# Mutating a minibinder against a glycosyl hydrolase family 32 protein

The surface this binder covers is a largely hydrophobic stretch of β-strands and adjoining loops, with polar side chains and exposed backbone alongside. It belongs to a glycosyl hydrolase family 32 N-terminal domain-containing protein from Bacilli, and the sequence here may be just one domain.

Target: MEWSREKRYRRIEDVSSEELNALEKQVQESPYRQTFHIQPKTGLLNDPNGFSFYNGKFHLFYQWFPLGPVHGLKYWYHVSSKDLVYWEDEGIGLKPDTKFDSHGVFSGSGFAHDEKLFLFYTGNTRTQQWERIPYQCIAMMDKEGDIEKTEQPFISGSP

Starting minibinder, 63 residues: SILAEFLRFIENFTPEQREEFLKFILKDPEIAEVFYEFFKEENPDITYEEFIEMLKKMLEEAQ

Modelled complex:
């Protein structure tokens, strides 16, 4: 498959079931599949971030490129553990779904406070000339695992 | 720690970013409480009310 910039930055939600099934088959047949304890159905996990303790569990979020083995539109994939040894697959964590993170959800931190896990992350966007415009953003996860983002970033740009 | 890095992060804001940040914090009490916990680590005797009043004064001086 040829990986144009447009293909690399597609949202997983916009890709046909036929293409997703083909990608899943490629992952299932890959010799590298057996090197990971937790793997999403498609795509590849990258660096972990967002480490925190919340609601009786340790939480970790991997940077995730859902549509292929190449870099592209970045999500966070969520895993949790009670003991830091055995990890549970929680599914998609953060999605690039606002105007402040349209071109990816980048690295961040987690902070548990009261009833919520606060997730601080960099939202990436691109101008028409493909110039990067970052935003510093907050999302909040509740005890049921539902994630909500603030309406605005707390900082435009990078510090 | 993550908290200490976050506080150093805030210190590097431009004046425009600082104003944007202060307006963001003061808008939502739940968010303000999170940042109060970060600030209290370096300033353990400050109350939440004192923290909010400090932020309001900083915003007035920046405008």
């Amino acid at each position: 498959m040829e990986w144009s910039r447009e293909k690399r930055y597609r949202r997983i939600e916009d890709v046909s079931s036929e293409e997703l099934n083909a990608l899943e088959k490629q992952v299932q047949e890959s010799p590298y599949r057996q090197t990971f304890h937790i793997q999403p159905k498609t795509g590849l996990l990258n660096d972990p971030n967002g480490f925190s303790f919340y609601n009786g569990k340790f939480h970790l979020f991997y940077q995730w490129f859902p549509l292929g083995p190449v870099h592209g539109l970045k999500y966070w994939y969520h895993v949790s553990s009670k003991d830091l040894v055995y990890w549970e697959d929680e599914g998609i964590g953060l999605k690039p779904d606002t105007k402040f993170d349209s071109h990816g959800v980048f690295s961040g931190s987690g902070f548990a406070h009261d009833e919520k896990l606060f997730l601080f992350y960099t939202g990436n966007t691109r101008t028409q000339q493909w110039e990067r415009i970052p935003y510093q953003c907050i999302a909040m996860m509740d005890k049921e695992g539902d994630i909500e983002k603030t309406e605005q970033p707390f900082i435009s740009g990078s510090p | 720690s993550i908290l200490a890095e976050f506080l150093r992060f805030i210190e590097n804001f431009t004046p425009e970013q600082r104003e944007e940040f202060l307006k963001f914090i003061l808008k939502d009490p739940e968010i303000a409480e999170v940042f109060y916990e970060f600030f209290k680590e370096e300033n353990p005797d400050i109350t939440y009310e004192e923290f909010i009043e400090m932020l309001k004064k900083m915003l007035e001086e920046a405008q």

Initially, binder helices 1 and 2 and the loop between them mainly cover the target segment from Thr150 to Pro159. Helix 3 lies across target Phe111, His113, Phe118 and Phe120. All structures and binding effects below are computed rather than measured, so they may be mistaken. Each design is compared with its parent, the best design up to that point.

## Design 1: F38W

F38W underperforms the parent in silico and is dropped. Binder Phe38, in helix 3, rests against target Phe111 and Phe120, whereas the tryptophan variant cannot be placed reliably. The indole may be too large for this spot.

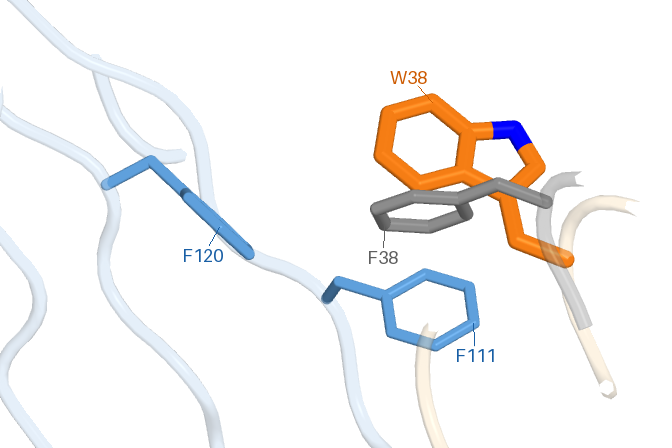
F38W overlaid on the parent's pose, with the old side chain gray, the new one orange, and target Phe111 and Phe120 blue. Each close-up shows one of several predicted models, with close polar atoms joined by dashes; only those that persist from model to model count as bonds in the text.

## Design 2: E37A

E37A is expected to enhance affinity and is carried forward. In helix 3, binder Glu37 contacts target His113, while alanine meets both His113 and Phe111. A methyl group probably suits this aromatic patch better than a carboxylate, which is costly to shield from water. The gain comes even though binder Phe38 loses touch with target Phe120.

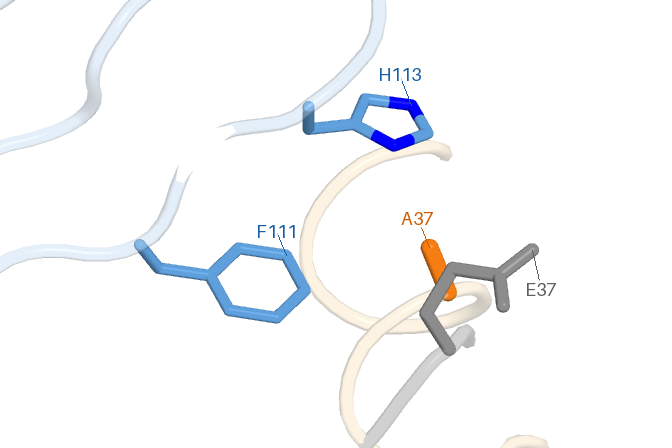
E37A beside target Phe111 and His113.

## Design 3: F9M/F24Y

Together, F9M/F24Y is expected to reduce affinity, so the parent stays. In helix 1, binder Phe9 has no consistent partner in this parent, while Met9 reaches target Phe154 and Pro159. In helix 2, binder Tyr24 keeps the phenylalanine's contacts with target Ile138, Pro153 and Phe154 and adds hydrogen bonds to Thr150 and the Gln152 backbone. These contacts look favorable and do not explain the result.

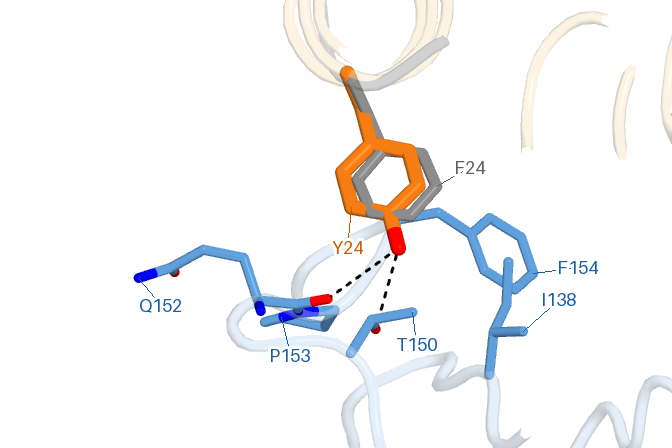
F24Y among target Ile138, Thr150, Gln152, Pro153 and Phe154.

## Design 4: F24M/E30D

F24M/E30D underperforms by a wide margin in silico and is discarded. The parent's Phe24 lies against target Ile138, Thr150, Pro153 and Phe154, and its Glu30, in helix 3, touches target Phe118 and forms a salt bridge with Lys116. The variant has no dependable binding mode. Losing the ring or shortening the acid's reach could each be responsible.

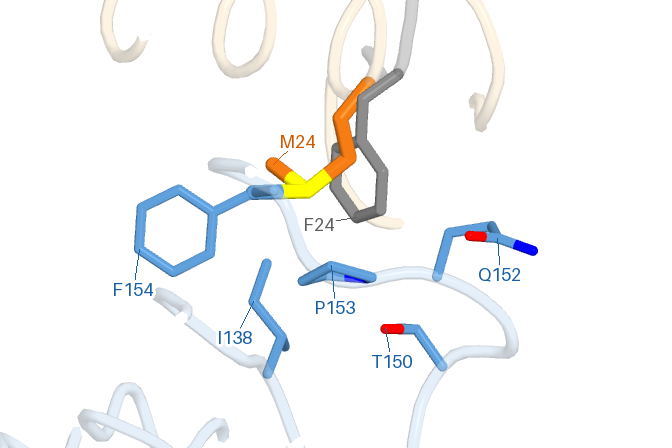
F24M with target Ile138, Thr150, Gln152, Pro153 and Phe154.

## Design 5: T14S

T14S leaves predicted affinity essentially unchanged, and the parent keeps its threonine. Neither side chain at this binder loop position makes lasting contact with the target, which probably explains why removing a methyl group matters so little.

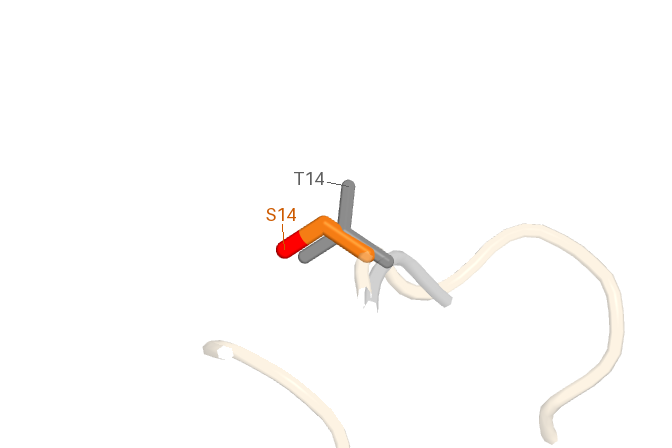
T14S, with no target residue near enough to draw.

## Design 6: Q17Y/V34W

A large drop in affinity is expected from Q17Y/V34W, and neither mutation is kept. Binder Gln17, in helix 2, touches target Ile155 and hydrogen bonds to the backbone of Ser156 and Ser158. Binder Val34, in helix 3, sits against target His113 and Phe118. The variant's placement is uncertain, so lost hydrogen bonds and crowding by the new rings are only possible causes.

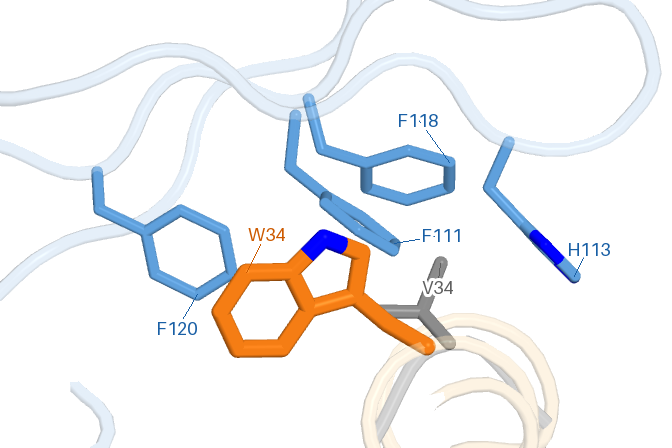
V34W overlaid on the parent's pose near target Phe111, His113, Phe118 and Phe120.

## Design 7: F35Y

In silico, F35Y greatly underperforms the parent and is set aside. Binder Phe35, in helix 3, nestles against target Phe120 and Ile138, but no trustworthy complex emerges with tyrosine. Only a hydroxyl is added, which suggests that this greasy site has no room or no polar partner for it.

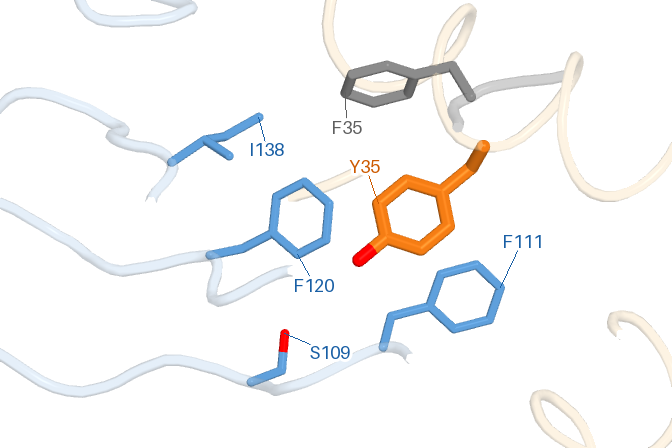
F35Y near target Ser109, Phe111, Phe120 and Ile138.

## Design 8: F38I/E41S

F38I/E41S outperforms the parent in silico and replaces it. Both positions are in helix 3. The parent's Phe38 touches only target Phe111, while isoleucine also reaches Phe120. Binder residue 41 has no persistent target contact as either glutamate or serine. A better fit of the compact, branched isoleucine is plausible, but removing the charge at 41 may also contribute.

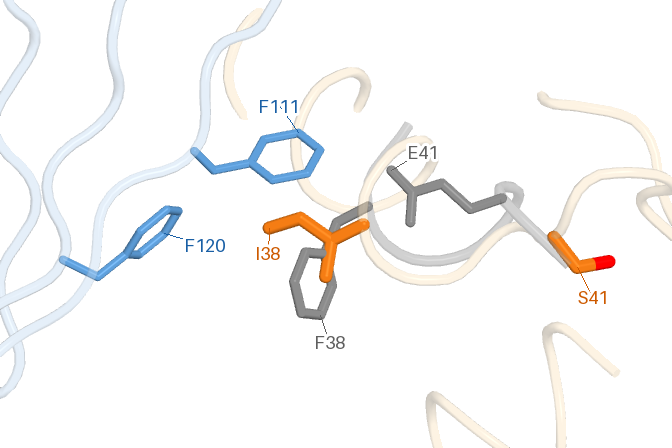
F38I/E41S with target Phe111 and Phe120.

## Design 9: E33Y

E33Y is expected to reduce affinity sharply and is not adopted. Binder Glu33, in helix 3, sits near the like-charged target Asp114. Tyrosine removes that repulsion but only grazes target His113. Meanwhile, binder Phe35 loses target Ile138 and binder Ile38 loses target Phe120, although binder Ile31 picks up Ile138. The disturbed packing may outweigh any electrostatic relief.

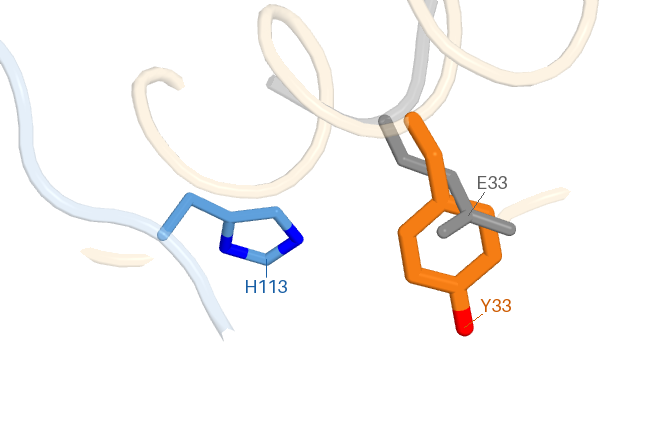
E33Y next to target His113.

## Design 10: F21Y

With F21Y, the binder underperforms badly in silico, so phenylalanine stays. Binder Phe21, in helix 2, spans target Phe154 and Ile155, and tyrosine retains only Ile155. The hydroxyl may be poorly accommodated in these nonpolar surroundings, shifting the ring away from Phe154.

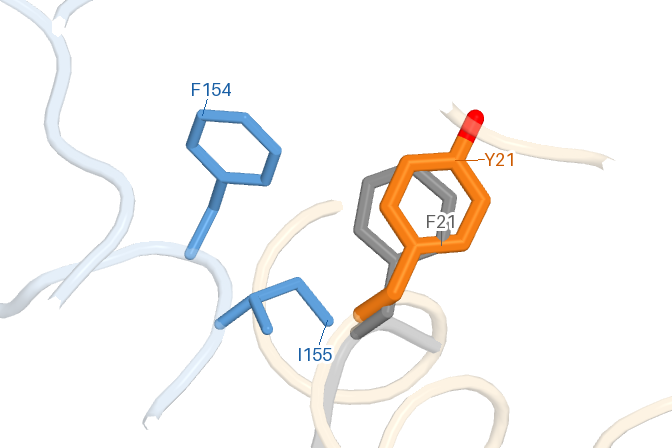
F21Y beside target Phe154 and Ile155.

## Design 11: F9M/F24Y

On the parent that now carries F38I/E41S, F9M/F24Y is expected to enhance affinity, and both mutations are kept. Binder Phe9 only brushes target Phe154, whereas methionine settles against Phe154 and Pro159. Binder Tyr24 gives up target Ile138 but again hydrogen bonds to Thr150 and the Gln152 backbone.

Elsewhere, binder Ile2 gains target Ser109, Phe111 and Phe120, while binder Glu20, Glu30 and Phe35 each shed some packing. The same pair underperforms in design 3, so its effect depends on the background. Perhaps the smaller residue at binder position 38 lets helix 1 approach the aromatic patch.

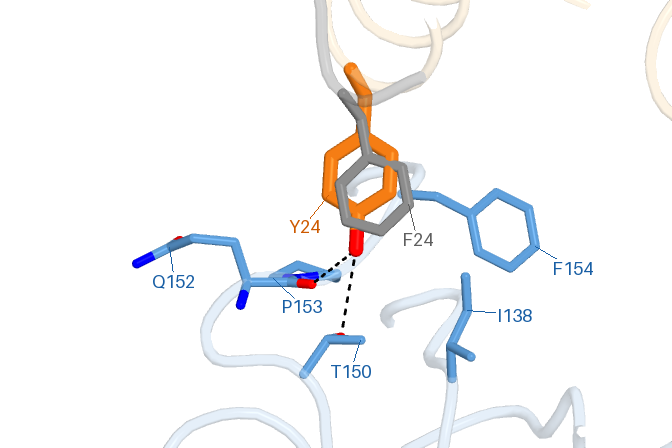
F24Y alongside target Ile138, Thr150, Gln152, Pro153 and Phe154.

## Design 12: F21L

F21L is expected to reduce affinity greatly and is rejected. Of the phenylalanine's partners, binder Leu21 keeps target Phe154 and loses Ile155. Its neighbors rearrange too: binder Met9 moves from target Pro159 to Gln136 and Ile155, and binder Asn12 and Gln17 lose packing contacts. Together with F21Y, this suggests the site favors a full aromatic ring without a polar tip.

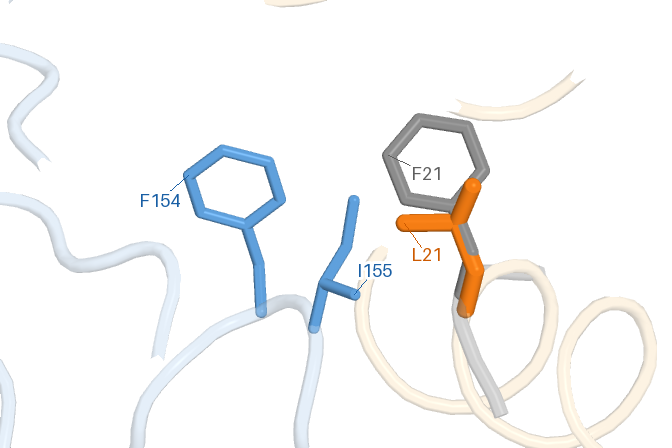
F21L with target Phe154 and Ile155.

## Design 13: E33Q/I38L

The pair E33Q/I38L underperforms heavily in silico, leaving the parent in place. Binder residue 33 skims target His113 before and after. Binder Leu38 keeps target Phe111 but loses Phe120, as do binder Ile2 and Val34 with that same Phe120. Leucine's different branching may loosen this cluster, though position 33 could also be responsible, given the result for E33Y.

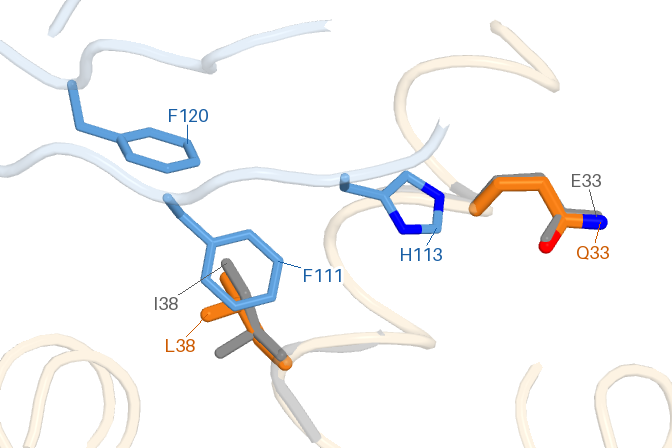
E33Q/I38L near target Phe111, His113 and Phe120.

## Design 14: F6D

Much lower affinity is expected for F6D, which is not carried forward. In helix 1, binder Phe6 bridges target Phe120 and Phe154. Aspartate trades this for a hydrogen bond to target Ser109, while binder Glu5 loses its own bond to that serine and binder Ile2 leaves target Phe111 and Phe120. A small charged group is probably a poor substitute for a ring between aromatic residues.

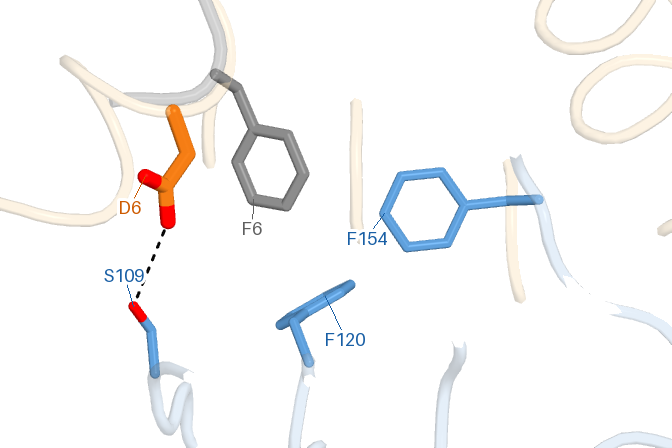
F6D among target Ser109, Phe120 and Phe154.

## Design 15: Y24M

Y24M falls far behind the parent in silico, and tyrosine is retained. Binder Met24 still touches target Phe154, but gives up the hydrogen bonds to Thr150 and the Gln152 backbone, along with the packing against Gln152 and Pro153. A flexible thioether apparently cannot replace the flat ring and its hydroxyl.

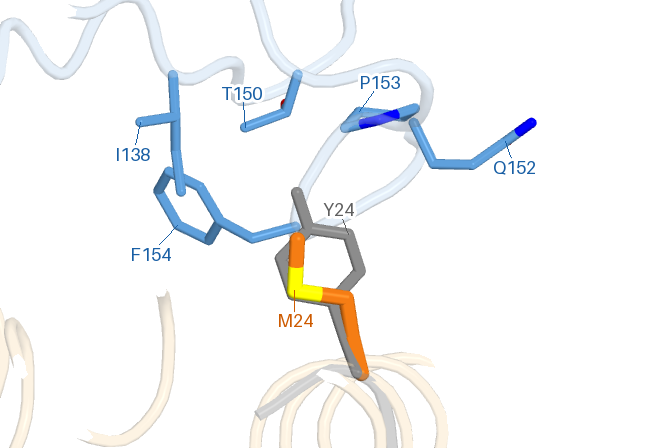
Y24M with target Ile138, Thr150, Gln152, Pro153 and Phe154.

## Design 16: Q17L

Q17L is expected to reduce affinity severely and is dropped. The parent's Gln17 contacts target Ile155 and bonds to the backbone of Ser156 and Ser158, while the leucine variant finds no convincing position on the target. Leucine's side chain cannot form hydrogen bonds, so the amide is probably what matters, a reading that also fits design 6.

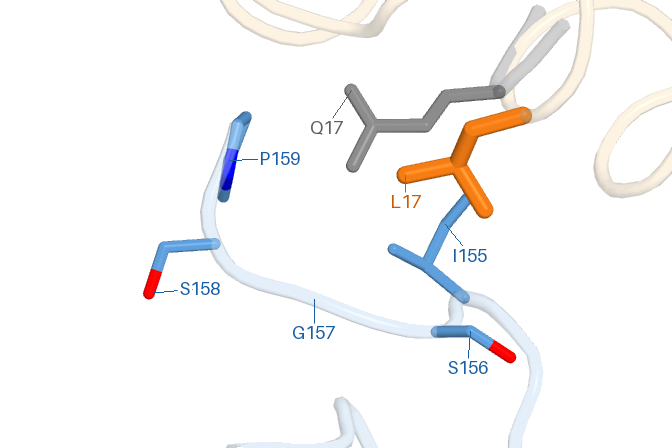
Q17L overlaid on the parent's pose along target Ile155 to Pro159.

## Design 17: A37E

The reversion A37E underperforms in silico, so alanine stays. Binder residue 37 touches target Phe111 and His113 in both forms, and the contacts alone do not explain the difference. The result agrees with design 2 and may reflect the cost of partly burying a charge.

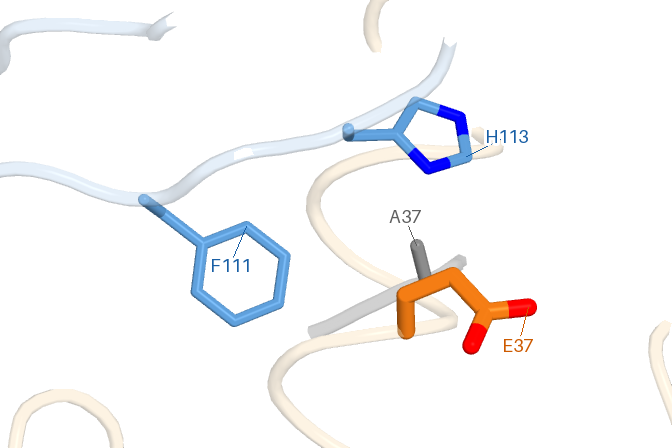
A37E beside target Phe111 and His113.

## Design 18: F13M

F13M outperforms the parent in silico and is carried forward. In the binder loop between helices 1 and 2, methionine covers target Ile155 and Pro159 just as phenylalanine does. Binder Met9 loses target Phe154, and binder Gln17 loses its bond to the target Ser158 backbone. The contacts do not account for the gain, though a flexible chain may follow this surface more closely.

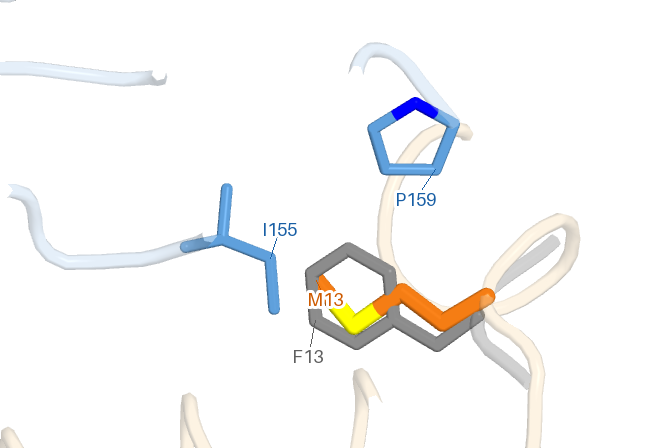
F13M next to target Ile155 and Pro159.

## Design 19: M9F/A37S

For M9F/A37S, affinity is expected to fall steeply, and the parent is kept. Binder Met9 rests on target Pro159 and binder Ala37 on target Phe111 and His113, but the variant yields no reliable complex. Either the rigid ring at 9 or the hydroxyl at 37 could be the cause.

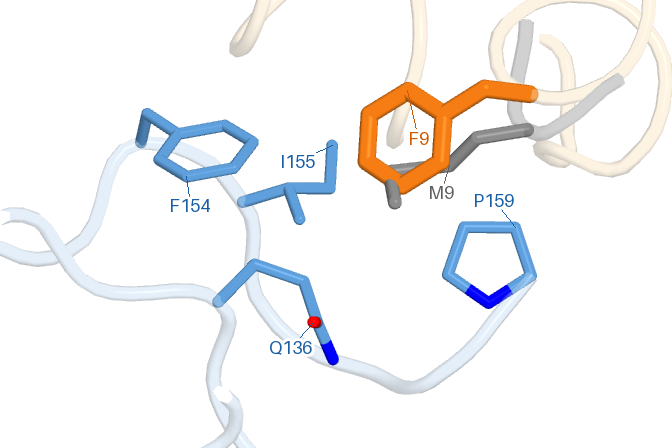
M9F overlaid on the parent's pose near target Gln136, Phe154, Ile155 and Pro159.

## The resulting binder

Design 18 is the best overall. It carries F9M/F13M/F24Y/E37A/F38I/E41S, far outperforms the starting binder in silico, and has a confidently predicted interface.

Final sequence: SILAEFLRMIENMTPEQREEFLKYILKDPEIAEVFYAIFKSENPDITYEEFIEMLKKMLEEAQ

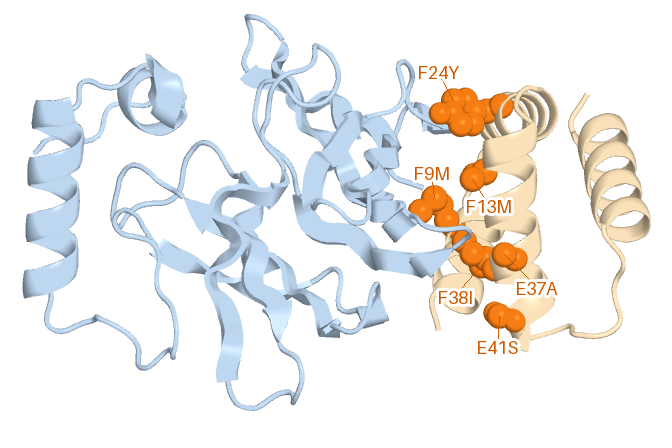
The whole final complex, with the target pale blue, the binder pale orange and the side chains that differ from the start as orange spheres.

## What this target wants from a binder

The predictions favor a closely fitted hydrophobic center. Phenylalanines at binder positions 6, 21 and 35 cover target Phe120 and Phe154 between them, and every substitution tried there fares far worse. Around target Phe111, His113 and Phe120, the favored binder uses aliphatic side chains: Ile2, Val34, Ala37 and Ile38, the last introduced together with Ser41.

Along the target segment from Thr150 to Pro159, the models favor side chains that both pack and hydrogen bond. Binder Gln17 and Glu20 engage the target Ser156 backbone, although Glu20 is never varied, and binder Tyr24 engages target Thr150 and Gln152. Binder Met9 and Met13 cover target Pro159. Met9 and Tyr24 help as a pair, and only in the background containing F38I/E41S.

The predictions argue against hydroxyls on binder rings 21 and 35, acids at 6 or 37, loss of the ring at 21 or 24, loss of the amide at 17, and tryptophan at 38. They also favor leaving binder Glu33 alone, despite the like charge nearby on the target.